# Editing a nanobody against a Bacteroidales virulence protein

The target is a virulence protein from Bacteroidales, or possibly one domain of it.

Target sequence: MDRGIITISDTGTVFMPAISVWMTQPEIADLFGVYCSDIRKAIRSIYKAHEADEQETMRCISNDDRTSMDVYSLEMVINIAFRLRSRESLYFRQHLMRVLHPDNKNTDCLLLYMTGYKERMLFS

Starting nanobody, numbered sequentially along the chain: QVQLQESGGGLVQAGGSLRLSCTTSGFTSIILINSWFRQAPGEEREFVGAIFVIVRITDYADSVKGRFTISRDNAKNTFYLQMNSLKTEDTAVYYCAARGLGLSSSGQLLGVIYWGQGTQVTVSS

Co-folded model of the target and the binder:
């Protein structure tokens, strides 16, 4: 199946694909600049806590060469981004807040979450 | 069709407690933030509090911190505002909101917000 892949430029620009996002663990690791083991741990934690529905957020797809790969939905990519501390995950979270927000001053504490560093001081 | 329905409003004496509920249905978007706002007569709508659905982080207006608590029941698609130690200045119409991600016709992400119709809370002295 055709799969949407998210990328982030060197300057922090997030490129959203025009088609539905379905990404493998290595693709998510590349997106967020982390190791695949970090992605695997995040995925296990999210499902164990019932924070996403595995049937709705994961698919196993077959390749033409009789191999298969697990791919994860946009909802899962978003969940993973909030468990990471990488620069790329921060850029991605900032992009989401920019899309979600208009100009609501009432969410100033939520915008501090986007910096990661100050959010931890605020909510720890 | 996307719908938010508030319930649980009413009349309560100062110092009392009240629990508001907001049931959500018809969503095709990824909902990331559930929030409560209020509006007293002659005043602008005021942020009360919000919960980030994915990370379960909450945030509250200073005027309600320590008295109000937001929670969410994912299985029921319902989120709540528990209001304790109510004061007469808490009298307002309370609105729930859901903020999430939708797709444009060109497949681009865009922010969407949905509002409930409001429920009256009156705190008498």
């Amino acid at each position: 199946m055709d799969r949407g892949i998210i990328t982030i430029s060197d300057t922090g620009t997030v490129f959203m694909p025009a088609i539905s996002v379905w990404m493998t663990q290595p693709e998510i690791a590349d997106l967020f600049g982390v190791y695949c083991s970090d992605i695997r741990k995040a995925i296990r934690s999210i499902y164990k806590a019932h924070e996403a529905d595995e049937q709705e957020t994961m698919r196993c797809i077959s390749n033409d060469d009789r191999t298969s790969m697990d791919v994860y939905s946009l909802e899962m990519v978003i969940n993973i981004a909030f468990r990471l501390r990488s620069r790329e995950s921060l850029y991605f979270r900032q992009h989401l807040m920019r899309v979600l927000h208009p100009d609501n001053k009432n969410t100033d504490c939520l915008l501090l979450y986007m910096t990661g560093y100050k959010e931890r001081m605020l909510f720890s | 069709q996307v719908q938010l329905q508030e319930s649980g409003g009413g009349l309560v004496q100062a110092g009392g407690s009240l629990r508001l509920s907001c049931t959500t249905s018809g969503f095709t978007s990824i909902i990331l933030i559930n929030s409560w706002f209020r509006q007293a007569p002659g005043e602008e709508r005021e942020f009360v509090g919000a919960i980030f659905v994915i990370v379960r982080i909450t945030d509250y207006a200073d005027s309600v911190k320590g008295r109000f608590t937001i929670s969410r029941d994912n299985a029921k698609n319902t989120f709540y505002l528990q209001m304790n130690s109510l004061k007469t200045e808490d009298t307002a119409v309370y609105y729930c909101a859901a903020r999430g991600l939708g797709l444009s016709s060109s497949g681009q992400l865009l922010g969407v917000i949905y509002w409930g119709q409001g429920t009256q809370v009156t705190v008498s002295s």

Every complex here is a computed model, and every binding outcome is a prediction rather than a measurement.

## 1. S106Q and G111L

In the S106Q/G111L mutant, predicted binding is far weaker than in the starting design, which remains the current lead. In the binder's CDR3, S106 grazes target A18, and G111 makes a backbone-to-backbone hydrogen bond with target V99. Leucine may disturb that close approach, but the mutant has no reliable pose to check.

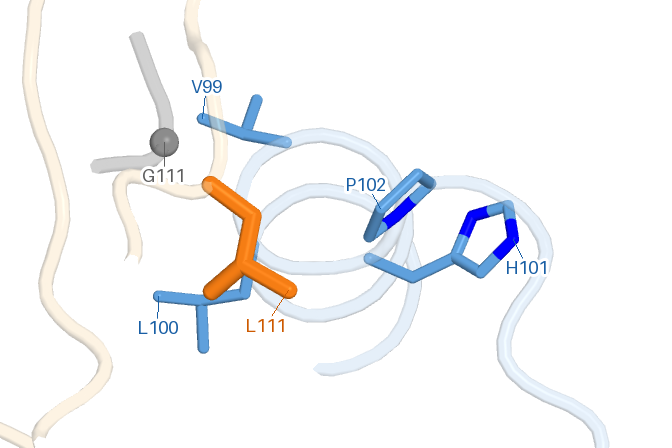
G111L overlaid on the earlier pose, with the old residue gray, the new one orange and target V99 through P102 blue. Only one of the repeated predictions is pictured each time, with dashes for its possible hydrogen bonds; a bond that most other predictions lack is treated as absent in the text.

## 2. G100I and G111L

For this binder, G100I with G111L greatly hinders predicted binding. The binder's G100 lightly touches target L100 in the lead, but the mutant cannot be placed with confidence. Suspicion falls on the recurring G111L, although it is not tested alone.

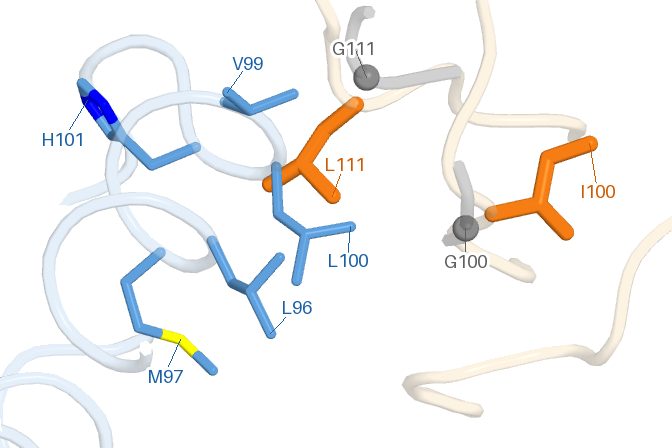
G100I and G111L overlaid on the earlier pose, near target L96, V99 and L100.

## 3. I30P and I54F

The binder takes on I30P and I54F, and predicted binding is impaired. In the lead, CDR1's I30 rests against target L74 and E75, and CDR2's I54 against target I78 and N79. Proline could distort its loop, or phenylalanine could crowd this target helix; the mutant's uncertain pose leaves both possibilities open.

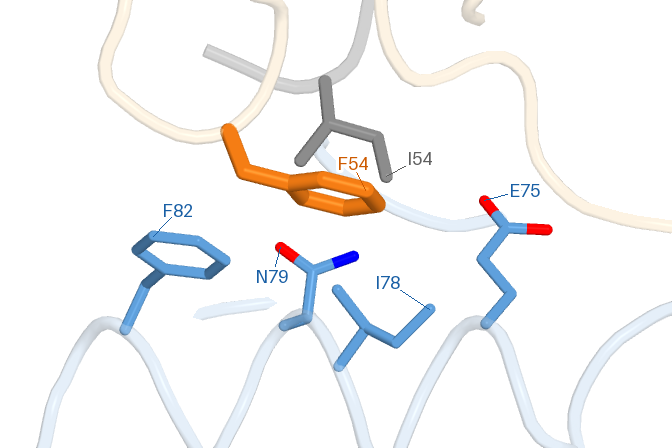
I54F beside target E75, I78, N79 and F82.

## 4. F52L

In the F52L mutant, modelled binding is stronger, making it the current lead. The binder's F52, in CDR2, lies against target L110 and Y113, while leucine keeps only Y113. The shorter contact list does not explain the gain, though a smaller, flexible hydrophobic side chain may fit more comfortably.

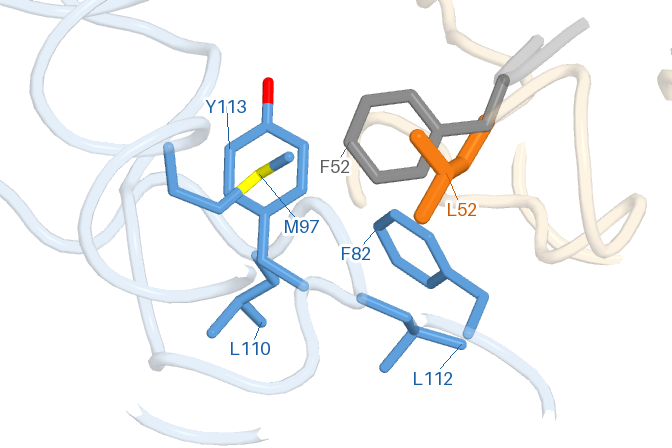
F52L among target F82, L110 and Y113.

## 5. L32D, I54L and L109N

Together, L32D, I54L and L109N severely hinder predicted binding. In the lead, the binder's L32 meets target L100, its I54 meets target I78, N79 and F82, and its L109 meets target M16 and V99. No dependable pose emerges for the mutant. Aspartate and asparagine are plausible culprits, since polar groups give up favorable interactions with water when buried against greasy surfaces.

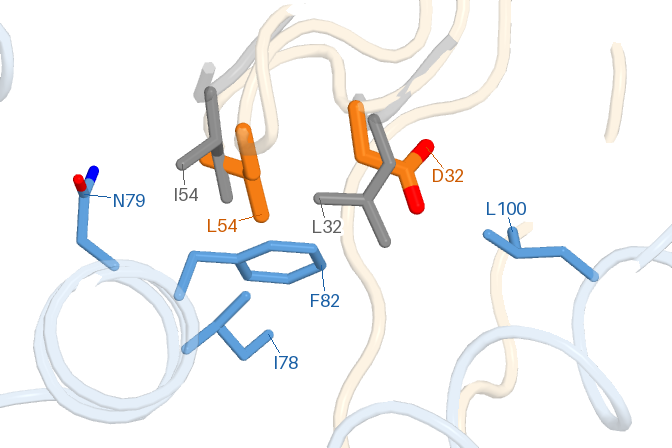
I54L and L32D overlaid on the earlier pose, with target I78, N79, F82 and L100.

## 6. G100P, L109R and G111S

CDR3 receives G100P, L109R and G111S, and what follows is a large predicted impairment. The lead's glycines skim the target around V99 and L100, while its L109 sits against target M16 and V99. A charge may suit that hydrophobic patch poorly, and proline restricts the backbone, but the mutant's placement is too uncertain to separate these effects.

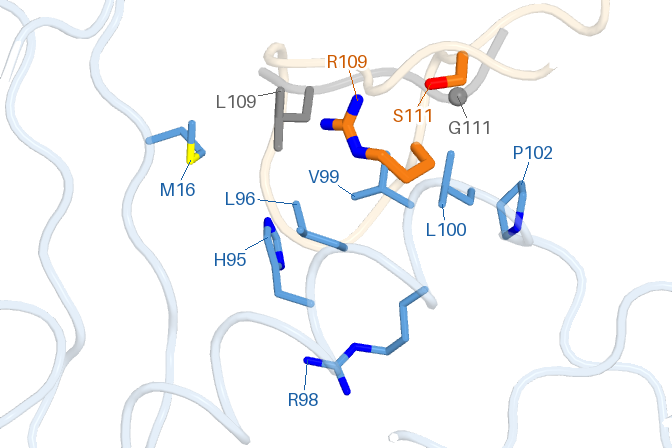
L109R and G111S overlaid on the earlier pose, near target M16, V99 and L100.

## 7. V53T, I54V and V55N

With V53T, I54V and V55N, predicted binding is stronger than in the current lead, and all three edits carry forward. Binder position 53 has no lasting contact before or after. The shorter V54 gives up target I78 but keeps N79 and F82, while N55 trades valine's packing against target F82 for a light touch on F82 and T115. Elsewhere, the binder's R99 gains packing against target L100, so the benefit may come from how the whole interface settles.

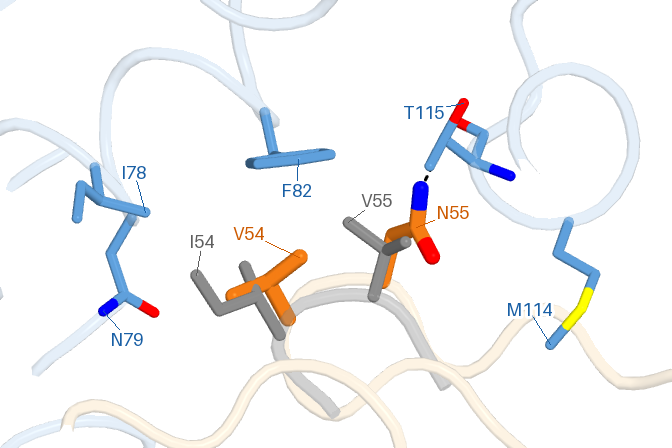
I54V and V55N with target I78, N79, F82 and T115.

## 8. G111R

For this binder, G111R hinders predicted binding. The lead's glycine only brushes target V99 and L100, whereas arginine presses against L100 and the binder shifts position. That shift may cost more than the new contact provides.

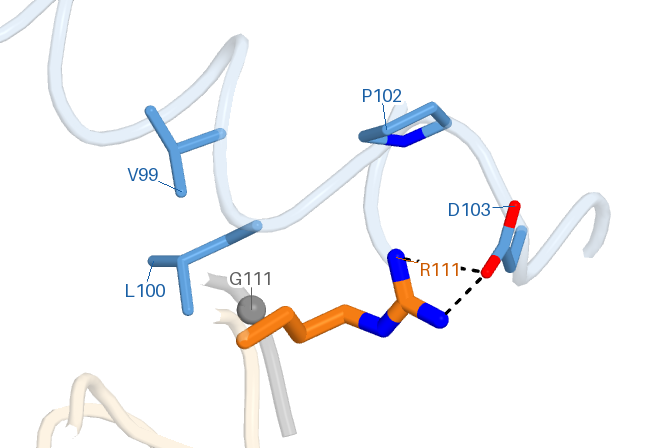
G111R beside target V99, L100, P102 and D103.

## 9. I57G, G111R and V112I

The binder is changed by I57G, G111R and V112I, and computed binding falls sharply. Its position 57 loses a faint contact with target T115, and its position 112 stays unengaged. The new R111 hydrogen-bonds to the backbone of target H101, but the binder's R99 loses its bond to the backbone of target L100, possibly a poor exchange.

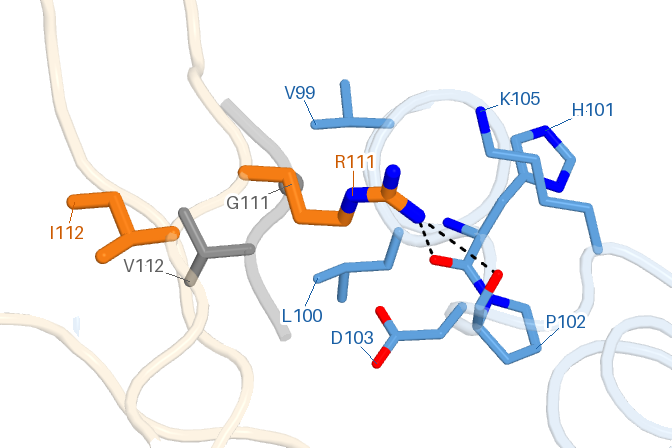
G111R and V112I near target L100, H101 and P102.

## 10. R56G

In the R56G mutant, predicted binding is about as strong as in the current lead, which keeps R56. Glycine removes a salt bridge with target E51 and offers no contact in return. The bridge apparently adds little overall, as is common when water competes for charged groups.

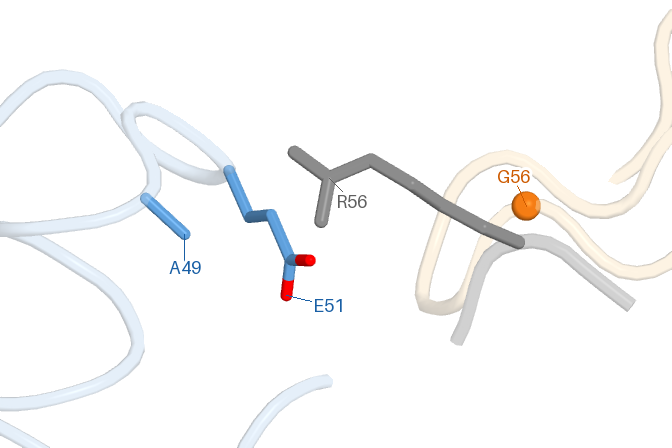
R56G with target A49 and E51.

## 11. V54I, R99N and G111R

Combining V54I, R99N and G111R greatly hinders modelled binding. The binder's I54 keeps target F82 but not N79, and its N99 only grazes target L100, losing arginine's backbone hydrogen bond and its packing against L100 and H101. The pose shifts, with binder R111 bonding to and leaning on target L100, and binder I33 meeting target L111. Losing R99's reach is a plausible cause, though not an isolated one.

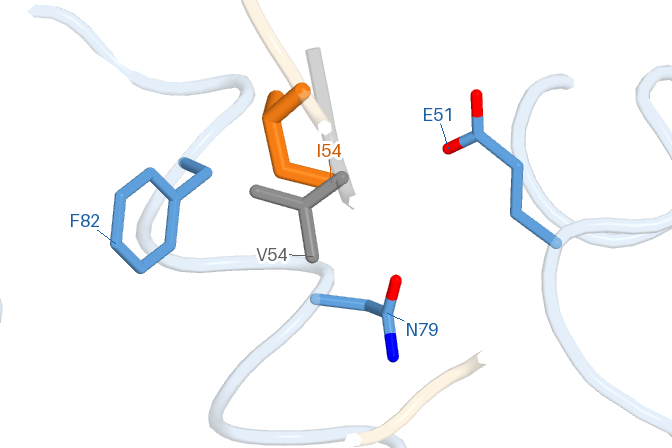
V54I near target E51, N79 and F82.

## 12. G102R, L110I and G111R

CDR3 takes on G102R, L110I and G111R. Predicted binding is enhanced, and this becomes the current lead. Binder position 102 still makes no steady contact, I110 skims target V99 as leucine did, and R111 rests against target L100. Unedited binder residues gain hydrophobic contacts: I33 with target L111, L101 with target L96, and L103 with target M16. Since G111R alone was unfavorable, one or both companion edits may reshape the loop to accommodate it.

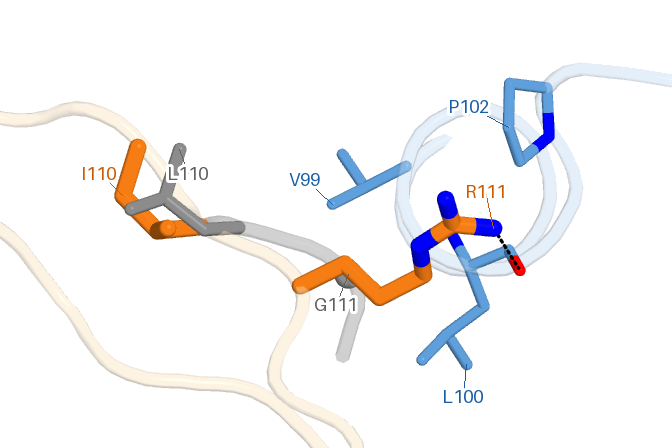
G111R and L110I beside target V99, L100 and P102.

## 13. S106V and I113E

In the S106V/I113E mutant, predicted binding is stronger than in the current lead, so both edits stay. The binder's V106 grazes target A18 just as serine did, its position 113 remains without a stable partner, and its I33 loses target L111. These contacts do not explain the improvement.

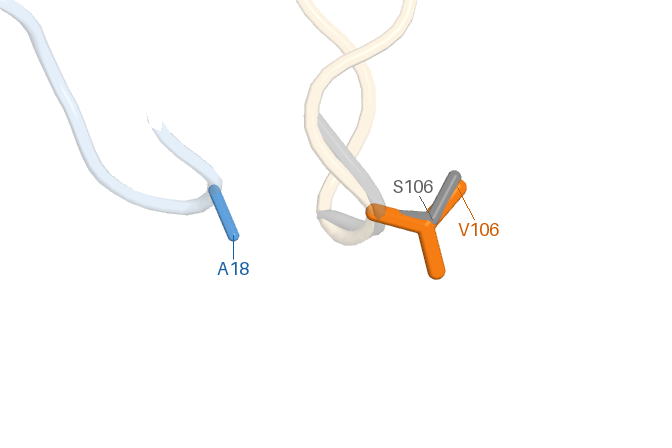
S106V next to target A18.

## 14. N55S, R56F and G100D

For this binder, N55S, R56F and G100D strongly hinder predicted binding. Its position 55 loses a light touch on target F82, position 56 brushes target E51 but no longer A49, and V54 loses target N79. The binder's D100 skims target L100 as glycine did. A charge beside that leucine may be costly, but the CDR2 edits could share the blame.

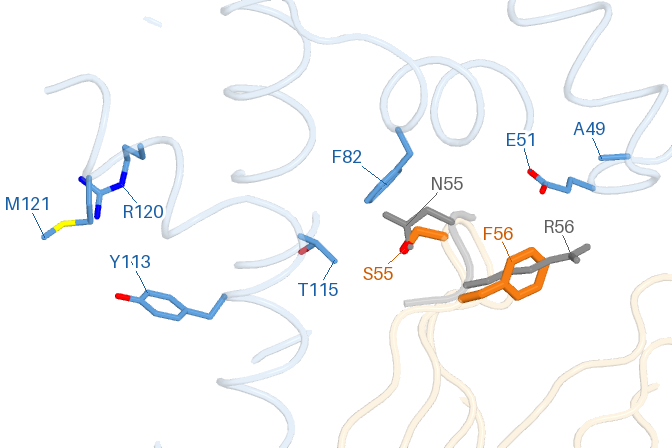
N55S and R56F with target A49, E51, F82 and T115.

## 15. A50V and T58V

CDR2 receives A50V and T58V, with essentially no net effect on predicted binding, and neither is kept. The binder's V50 gains packing against target Y117, its position 58 moves a faint contact from target L110 to M114, and its N74 gains a hydrogen bond to the backbone of target A49. Extra contacts need not make a better design.

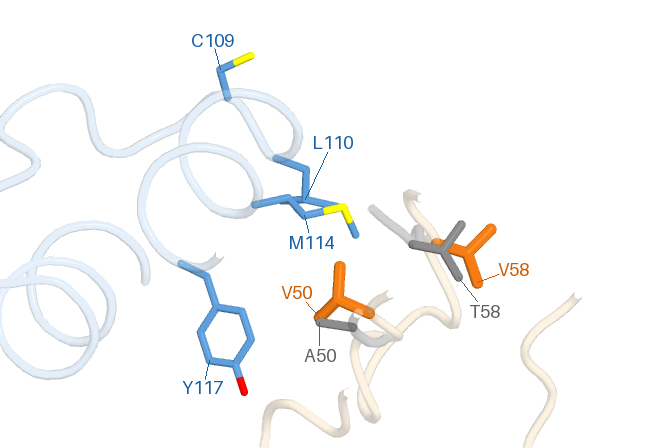
A50V and T58V among target C109, L110, M114 and Y117.

## 16. I30M, R99P and S105I

With I30M, R99P and S105I, modelled binding is far weaker than in the current lead. There, the binder's I30 sits against target L74, E75 and I78, its S105 grazes target A18, and its R99 bonds to the backbone of target L100. Proline cannot donate that hydrogen bond, making R99P a reasonable suspect, but there is no trustworthy mutant pose to confirm it.

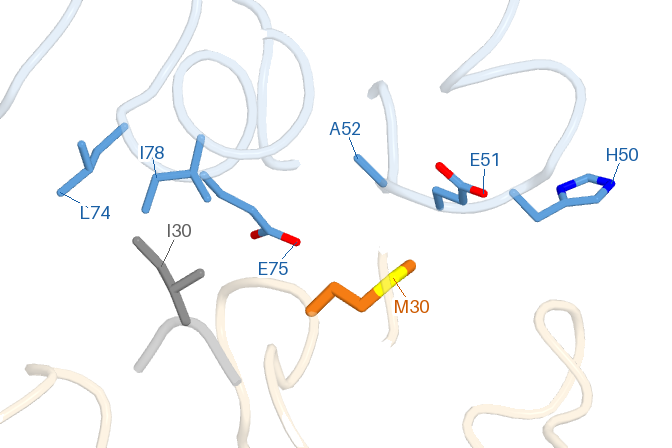
I30M overlaid on the earlier pose, near target L74, E75 and I78.

## The final design

The best design is mutant 13, which carries F52L, V53T, I54V, V55N, G102R, S106V, L110I, G111R and I113E. Its interface is confidently modelled, and its predicted binding is far better than the starting nanobody's.

Final sequence: QVQLQESGGGLVQAGGSLRLSCTTSGFTSIILINSWFRQAPGEEREFVGAILTVNRITDYADSVKGRFTISRDNAKNTFYLQMNSLKTEDTAVYYCAARGLRLSSVGQLIRVEYWGQGTQVTVSS

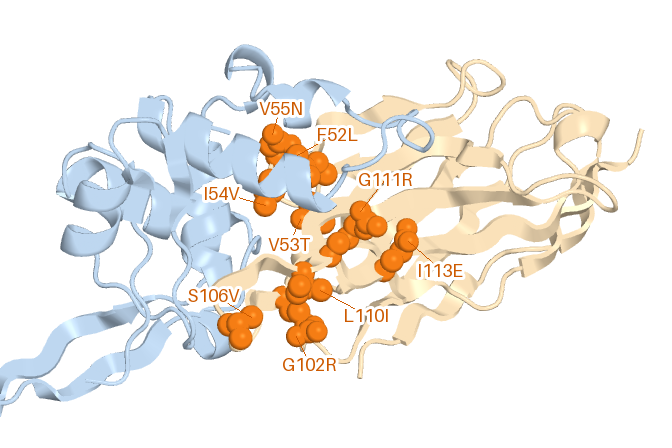
The final complex, with the target pale blue, the binder pale orange and side chains that differ from the start as orange spheres.

## What this target wants

The predictions favor hydrophobic side chains against the target's helices. In CDR1, I30, L32 and I33 together cover target L74, I78 and L100. In CDR3, L101, L103 and L109 cover target L96, V99, L100 and the loop residue M16. In CDR2, L52, V54 and I57 meet target N79, F82 and Y113, with leucine preferred over phenylalanine at 52.

The favored polar contacts reach the target's backbone: binder R99 bonds to target L100, and binder D59, never edited, to target C109 and L110. The salt bridge from binder R56 appears dispensable. Binder R111 lies against target L100 and P102, but is favored only in the company of G102R and L110I.

The predictions argue against replacing the binder's R99 or G100, putting polar residues at its positions 32 and 109, or placing leucine at 111. Those warnings all come from combined edits, so each marks a likely risk rather than an isolated cause.